Reading a nanobody interface one variant at a time

The target is acyl-coenzyme A thioesterase 13 from Malvaceae: MEGEKLPRISRKGIQEYLNKEMPHVELQNITAKGLIIDHARKGFVRCTFIIPPSASDAHGNWQVGAIATIVDIVASMAICTETAIIRGNVTMDYNISYYSSAKIQEEVEIVAKVVGNKGKLSSTRVEVKKKDDGELIAIAKQWTASNEFRAPWINHPSKL

The starting nanobody, numbered sequentially rather than by an antibody scheme, is: EVQLVESGGGLVKPGGSLRLSCAASGFRIRYNTMAWFRQAPGKEREFVSKIDSDGIIDYADSVKGRFTISRDNAKNSLYLQMNSLRAEDTAVYYCARERLIDGRRAYIWGQGTLVTVSS

In silico complex, binder last:
């Protein structure tokens, strides 16, 4: 580091950001409340999450849209560990494959890794597993742009 | 059902060594953060060491350089190698599985094994 300050990127800093109650993040509040950052390092975040009733379908299974939402949030956290940008990232492409279901109150692990960077683009891989036995729930791949562009009606770019 | 069974405690002289074991059943330690805590008489339970699912290890300052946490995923067992033991290491040692309860980190505890460091 050429005589400057590193961005404050730490597990604690990211956890504090997630814990803030902010306007215009209601989907995050509903789907990802209680997300715990276990570990963060450059290009890597590991989280623990207990599936809340608010994120379930009619059968008590973790709703697939809720999974997609929390995966996008955790991917953004991983990008932040590389770029120090926690806002201003826009998901450009998103693929998620579901391998099994999980029930309300099950404990899951969500791991996101930055697997590539090119200019303002970052690629992440996210894996979601049950903590009891490691059963794979989902794998996602995402392309994200660090984008200073704002649509005329947006004050802050969404991370979803 | 989830069980954690500690063993290997006992009486040891200062400067001596002990190896604690924790046999886990009902879940796989490989995918979980596992920890050792200890509780001396009249004191609160305190953190000793942990190892997460990625193998990242953390130690309390009071035990760094003297204690080594390890695991054997095939045997589903957690270990604590304790060297250069001191009288202040006397405590009941607990194996723990880290869980998330009501959005906070909490622990599922074993029964504990007593370590006494005495002349």
């Amino acid at each position: 580091m050429e005589g400057e300050k590193l961005p404050r990127i730490s597990r604690k800093g990211i956890q504090e950001y997630l814990n803030k109650e902010m306007p215009h993040v209601e989907l995050q509040n509903i789907t990802a409340k209680g997300l715990i950052i276990d570990h963060a390092r450059k290009g890597f975040v590991r989280c623990t999450f207990i599936i809340p009733p608010s994120a379930s379908d009619a059968h008590g299974n973790w709703q697939v849209g809720a999974i997609a939402t929390i995966v996008d949030i955790v991917a953004s956290m991983a990008i932040c560990t590389e770029t120090a940008i926690i806002r201003g990232n826009v998901t450009m492409d998103y693929n998620i494959s579901y391998y099994s279901s999980a029930k309300i109150q099950e404990e899951v692990e969500i791991v996101a890794k930055v697997v590539g960077n090119k200019g303002k683009l970052s690629s992440t891989r996210v894996e979601v597993k049950k903590k009891d036995d490691g059963e794979l729930i989902a794998i996602a791949k995402q392309w994200t742009a660090s984008n200073e562009f704002r649509a005329p009606w947006i004050n802050h770019p969404s991370k979803l | 059902e989830v069980q954690l069974v500690e063993s290997g405690g006992g009486l040891v002289k200062p400067g001596g060594s002990l190896r604690l074991s924790c046999a886990a059943s009902g879940f796989r330690i490989r995918y979980n953060t596992m920890a050792w805590f200890r509780q001396a008489p009249g004191k609160e339970r305190e953190f000793v060491s942990k190892i997460d699912s990625d193998g990242i290890i953390d130690y309390a300052d009071s035990v760094k350089g003297r204690f080594t946490i390890s695991r054997d995923n095939a045997k589903n067992s957690l270990y604590l190698q304790m060297n250069s033991l001191r009288a202040e290491d006397t405590a009941v040692y607990y194996c723990a599985r880290e869980r998330l309860i009501d959005g906070r980190r909490a622990y599922i505890w074993g029964q504990g094994t007593l370590v006494t460091v005495s002349s």

Every structure and every verdict on binding here comes from computation, and none from measurement.

With the starting nanobody as the reference, what does R28H do? In CDR1, the backbone of Arg28 hydrogen-bonds to that of target Asp132.

Result: The mutation is predicted to be tolerated. A backbone bond may not need a particular side chain, but the variant's pose is too uncertain to confirm that it survives.

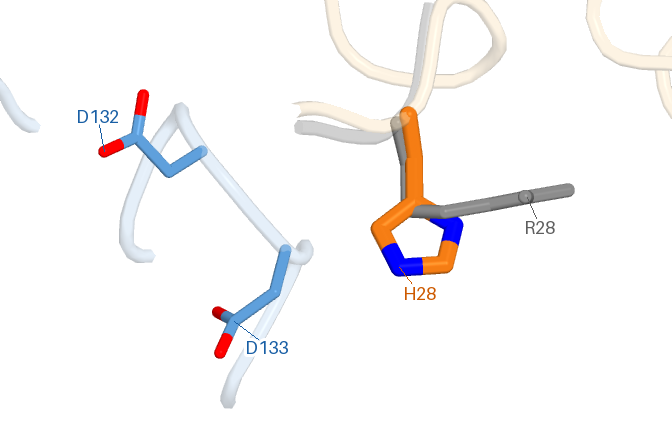
R28H near target Asp132 and Asp133, with the old side chain gray, the new one orange and target residues blue. Here and below, any dashes link polar atoms that lie close in one sampled model; the discussion ignores those that don't recur across predictions.

What happens when D52F and L100A come together? Asp52 in CDR2 forms a salt bridge with target Arg46. Leu100 in CDR3 rests against target Ile36, Thr48, Phe49 and Ile50, and its backbone bonds to Glu107.

Result: The pair is about level by the score. Phe52 lies against target Asp38, Ala100 keeps the Ile36, Thr48 and Glu107 contacts, and binder Asn32 settles against target Lys131. Both mutations may be harmless, or one may offset the other.

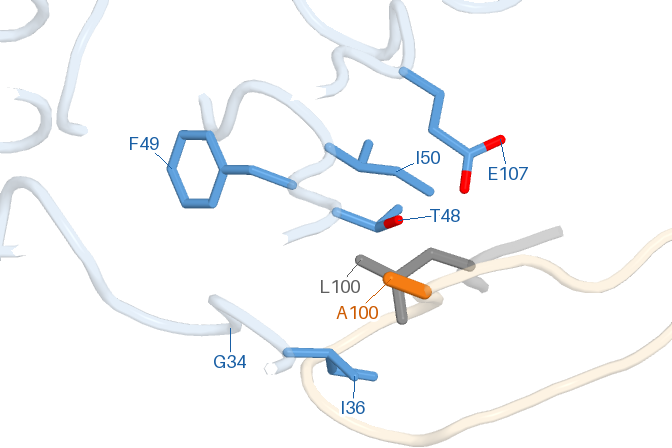
L100A with target Ile36, Thr48, Phe49 and Ile50.

How does R99L fare? Arg99 in CDR3 lies against target Glu107 and forms a salt bridge with it.

Result: The modelled interaction gets weaker, and no reliable pose emerges. Leucine cannot pair with a carboxylate, which is the likely cost.

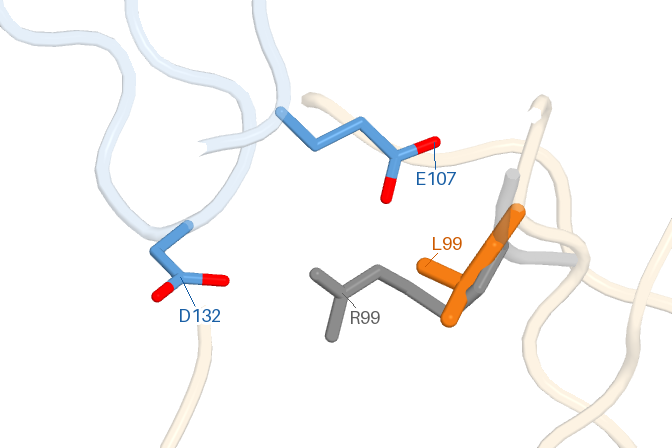
R99L laid onto the reference pose, with target Glu107 and Asp132.

What about D52N alone? It keeps the shape of binder Asp52 while neutralizing the charge facing target Arg46.

Result: This variant is less likely to bind, by the model, and its placement is uncertain. Losing the salt bridge may matter, though the tolerated D52F and L100A pair also loses it, so the explanation is incomplete.

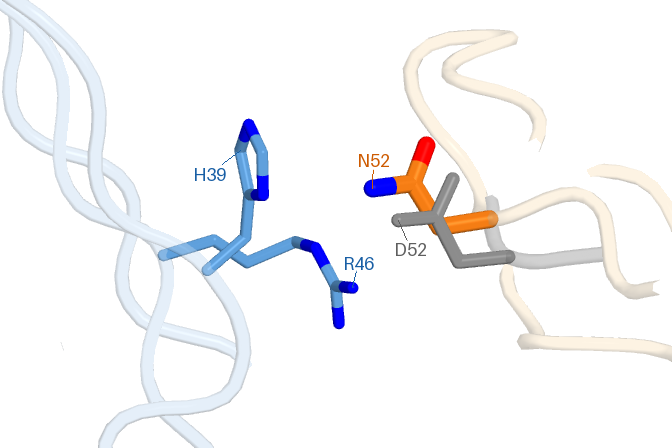
D52N beside target His39 and Arg46.

What follows from combining R99H and G103W in CDR3? Arg99 pairs with target Glu107, while Gly103 only grazes target Gly34 and Ile36.

Result: The combination is predicted to be damaging, with no dependable pose. Mostly neutral histidine, bulky tryptophan or both could be responsible.

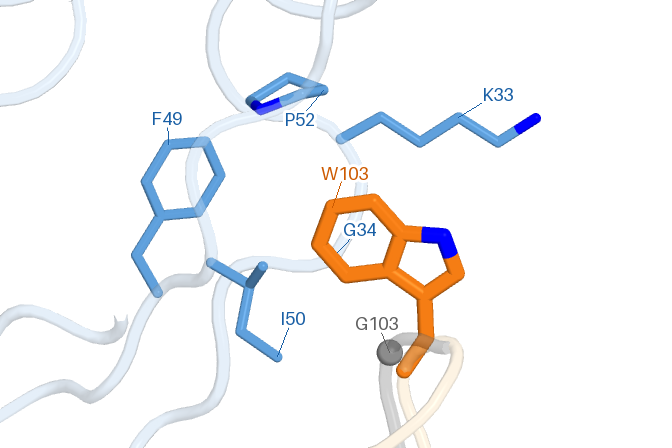
G103W near target Lys33, Gly34, Phe49 and Ile50.

Does D58E make a difference? Asp58 in CDR2 has no consistent contact with the target.

Result: The modelled interaction is essentially unchanged. Glu58 finds no lasting partner either, which probably explains why.

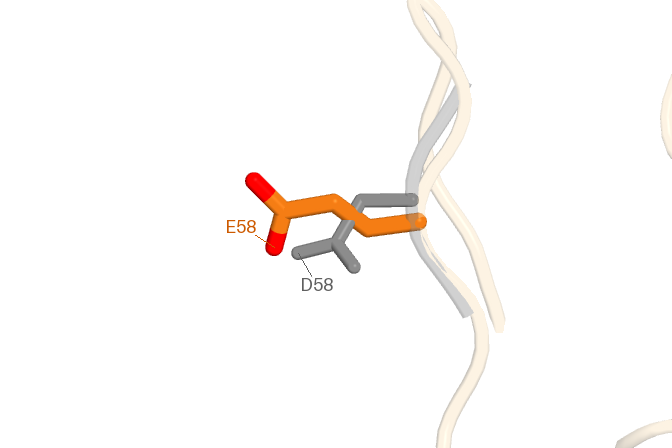
D58E, with no target residue close enough to draw.

What is the effect of R97I? Arg97 in CDR3 makes a salt bridge to Asp132 in a target loop.

Result: The variant is inferior by the score and cannot be placed with confidence. The acidic loop plausibly needs a positive partner, which isoleucine cannot supply.

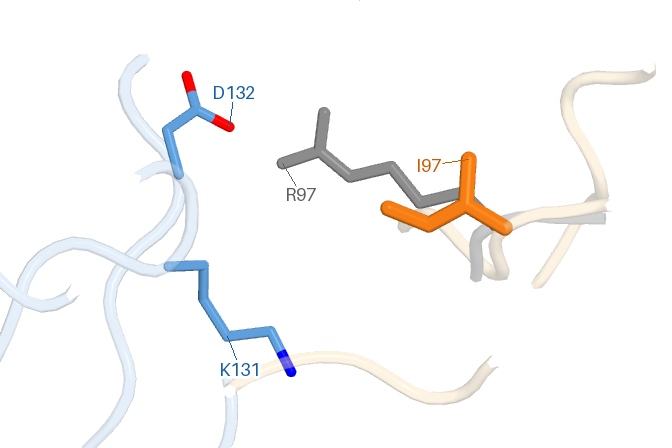
R97I beside target Lys131 and Asp132.

How do Y31E and R105E behave together? Tyr31 in CDR1 leans on target Asp133 and Gly134. Arg105 in CDR3 pairs with target Asp38, bonds to the backbone of Ile37 and sits near the like-charged Arg11.

Result: Binding becomes less likely, by the model, and the pose is unresolved. Both glutamates would face acidic target residues, so repulsion is plausible, but neither mutation can be singled out.

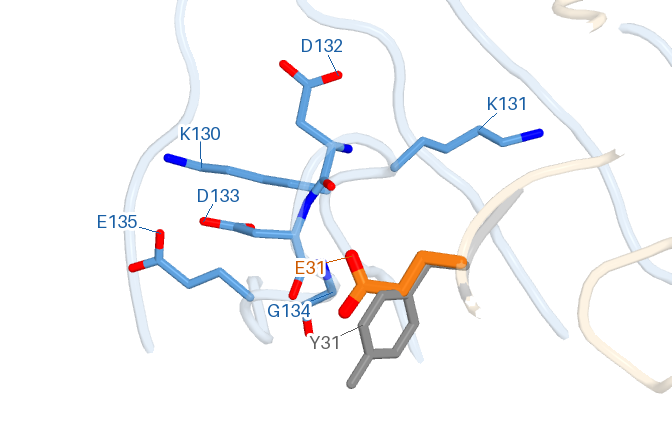
Y31E laid onto the reference pose, with target Asp132, Asp133 and Gly134.

What does one extra methylene do in D54E? Asp54 in CDR2 forms a salt bridge with target Arg46.

Result: The modelled interaction gets stronger, and this variant becomes the reference. Glu54 pairs with target Arg41 and touches Phe44, suggesting that the longer side chain carries the same charge to partners farther away.

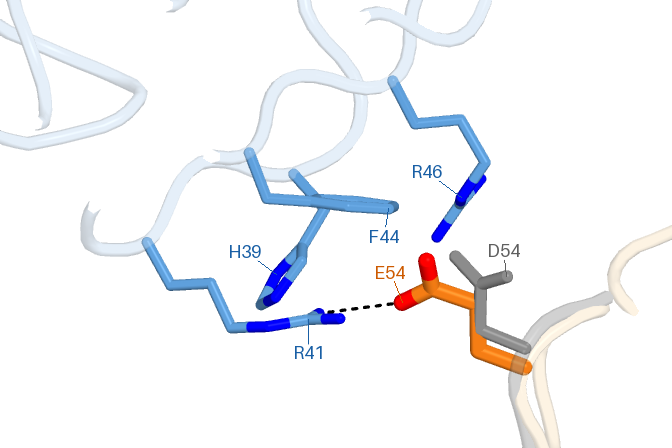
D54E among target Arg41, Phe44 and Arg46.

Where does L100N lead? It puts a polar amide where binder Leu100 meets target Ile36, Thr48, Phe49 and Ile50.

Result: The mutation is predicted to be advantageous and joins D54E in the reference. Asn100 hydrogen-bonds to the backbones of target Gly34 and Thr48, touches Ile36 and has a backbone bond to Glu107. Binder Tyr31 also gains a backbone bond to target Lys131. This greasy-looking patch apparently offers backbone groups that an amide can satisfy.

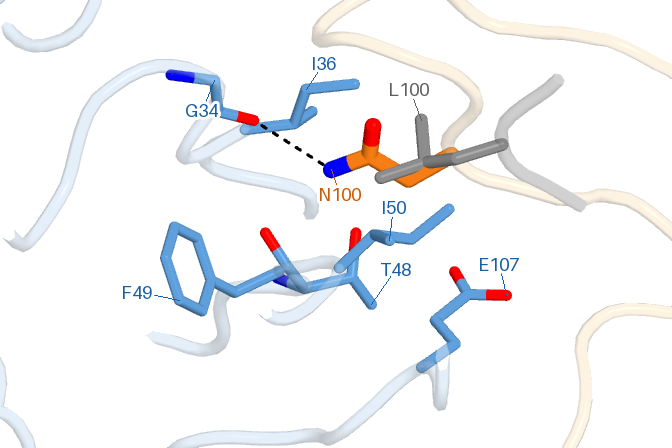
L100N with target Gly34, Ile36, Thr48 and Glu107.

What does the same amide do next door, in R99N? Binder Arg99 still has its salt bridge to target Glu107.

Result: The variant is far inferior by the score. Asn99 touches and hydrogen-bonds to Glu107, and binder Asn32 and Glu98 gain contacts with target Lys131. However, binder Tyr31 loses its bond to Lys131, and Glu54 its bridge to target Arg41. As with leucine, a neutral side chain seems a poor substitute for the charge.

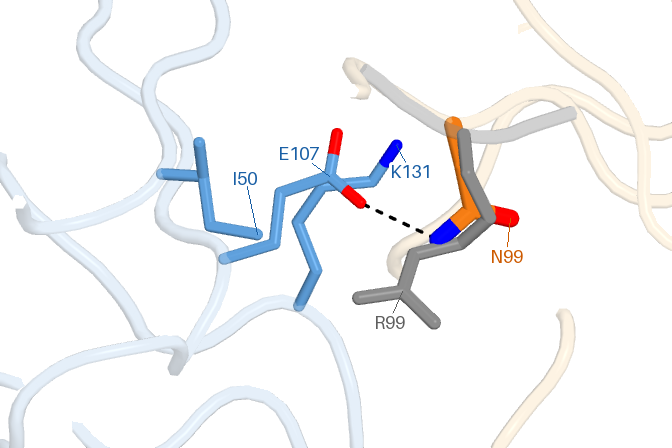
R99N near target Ile50, Glu107 and Lys131.

What comes of R30Q with S53Q? Arg30 in CDR1 has no regular target partner, while Ser53 in CDR2 hydrogen-bonds to target Glu109.

Result: The pair is superior by the score, and both mutations enter the reference. Gln53 keeps the Glu109 bond and also lies against target Arg46, while binder Asn100 adds a bond to target Thr48 and contact with Glu107. Gln30 remains unengaged, so Gln53 is the likelier contributor, although no variant separates them.

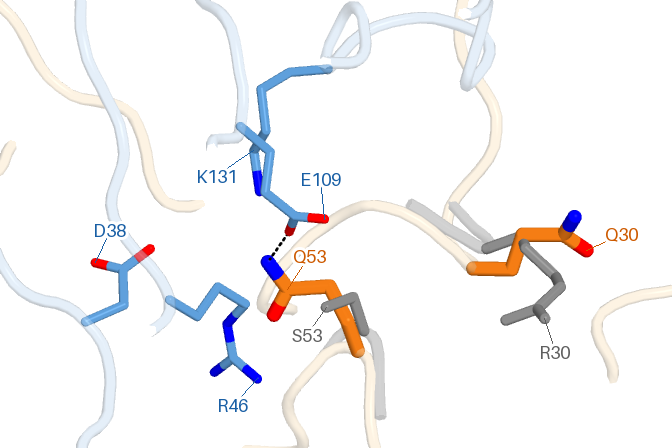
S53Q and R30Q, with target Asp38, Arg46, Glu109 and Lys131.

How does N100L fare in this new setting? Binder Asn100 currently bonds to target Gly34, Thr48 and Glu107 and touches Ile36.

Result: The modelled interaction gets much weaker. Leucine regains its contacts with target Phe49 and Ile50, but the bonds to Gly34 and Thr48 disappear, as does that from binder Tyr31 to target Lys131. Hydrogen bonding appears to outweigh nonpolar contact here.

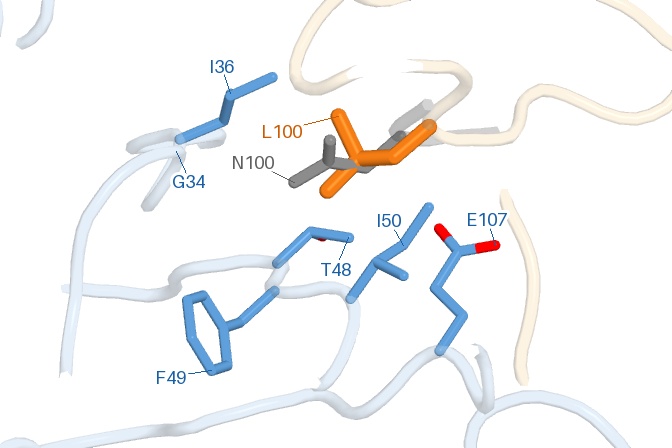
N100L with target Gly34, Thr48, Phe49 and Ile50.

What does G103Y do on its own? Binder Gly103 just brushes target Gly34 and Ile36.

Result: By the model, this variant is far less likely to bind, even though Tyr103 touches target Gly34 and bonds to its backbone. The contacts do not explain the loss. Perhaps CDR3 needs glycine's small size or backbone freedom.

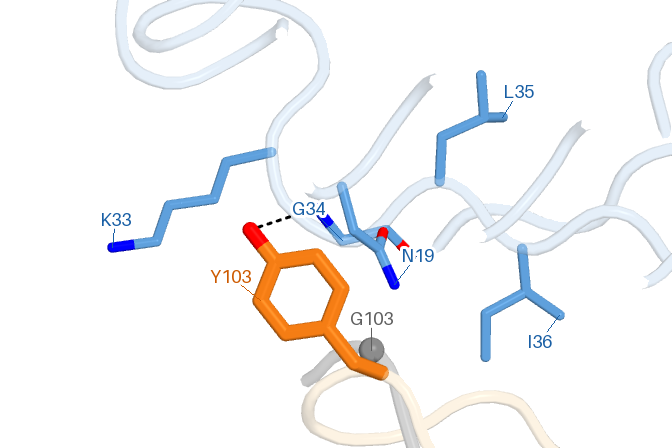
G103Y beside target Lys33, Gly34 and Ile36.

What happens when R97K exchanges one positive side chain for another? Binder Arg97 pairs with target Asp132.

Result: The exchange is predicted to be damaging. Lys97 pairs with target Glu107 instead, and binder Arg99 loses its bridge there, with smaller shifts at binder Asn100 and Arg105. Taken with R97I, this suggests that holding Asp132 takes arginine's shape as well as its charge.

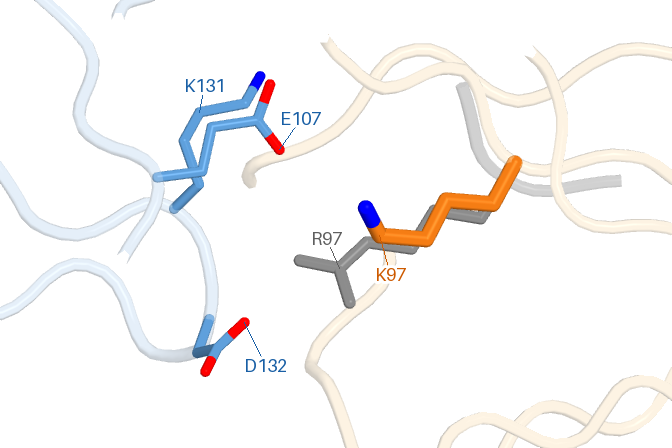
R97K with target Glu107, Lys131 and Asp132.

What does N100D do? It puts a similarly shaped acid in place of binder Asn100, which bonds to the backbones of target Gly34 and Thr48.

Result: Predicted binding is much weaker, with no trustworthy pose. Aspartate's side chain cannot donate hydrogen bonds, and nearby target Glu107 may repel it.

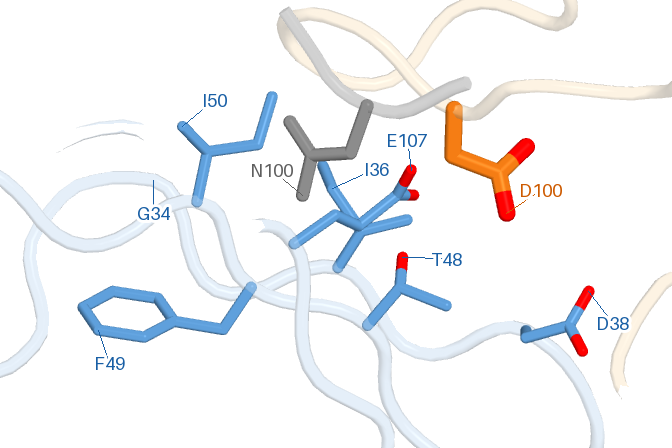
N100D among target Gly34, Asp38, Thr48 and Glu107.

The best design overall carries R30Q, S53Q, D54E and L100N. It is far superior to the start by the score, and its interface is confidently predicted: EVQLVESGGGLVKPGGSLRLSCAASGFRIQYNTMAWFRQAPGKEREFVSKIDQEGIIDYADSVKGRFTISRDNAKNSLYLQMNSLRAEDTAVYYCARERNIDGRRAYIWGQGTLVTVSS

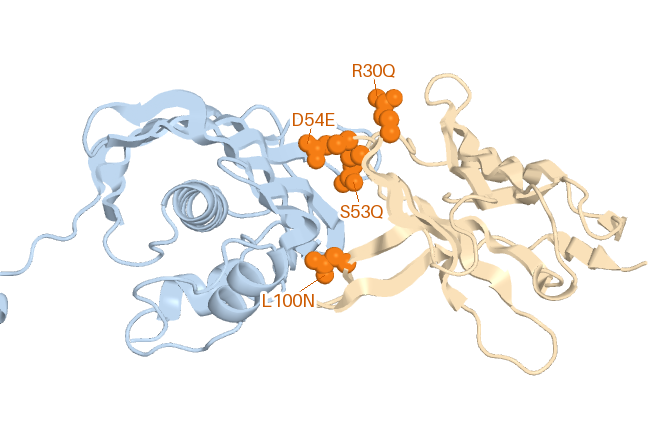
The final complex, with the target pale blue, the binder pale orange and side chains that differ from the start as orange spheres.

Against this target, the predictions favor matched charges. In CDR3, that means arginines at 97, 99 and 105, facing target Asp132, Glu107 and Asp38 respectively, though Arg105 is never tested alone. In CDR2, it means Asp52 facing target Arg46 and the longer Glu54 reaching both Arg41 and Arg46, with Gln53 bonding to target Glu109. They also favor a neutral amide at binder position 100 for the backbones of target Gly34 and Thr48, and glycine at 103. In CDR1, Phe27, Arg28, Tyr31 and Asn32 hold the target loop from Lys131 to Gly134.

The models argue against removing the charge at binder position 99, replacing Arg97 even with lysine, or placing asparagine at 52, leucine or aspartate at 100, a large ring at 103, or acids at both 31 and 105. They leave room for histidine at 28 and glutamate at 58, where the original residue bonds through its backbone or has no steady partner.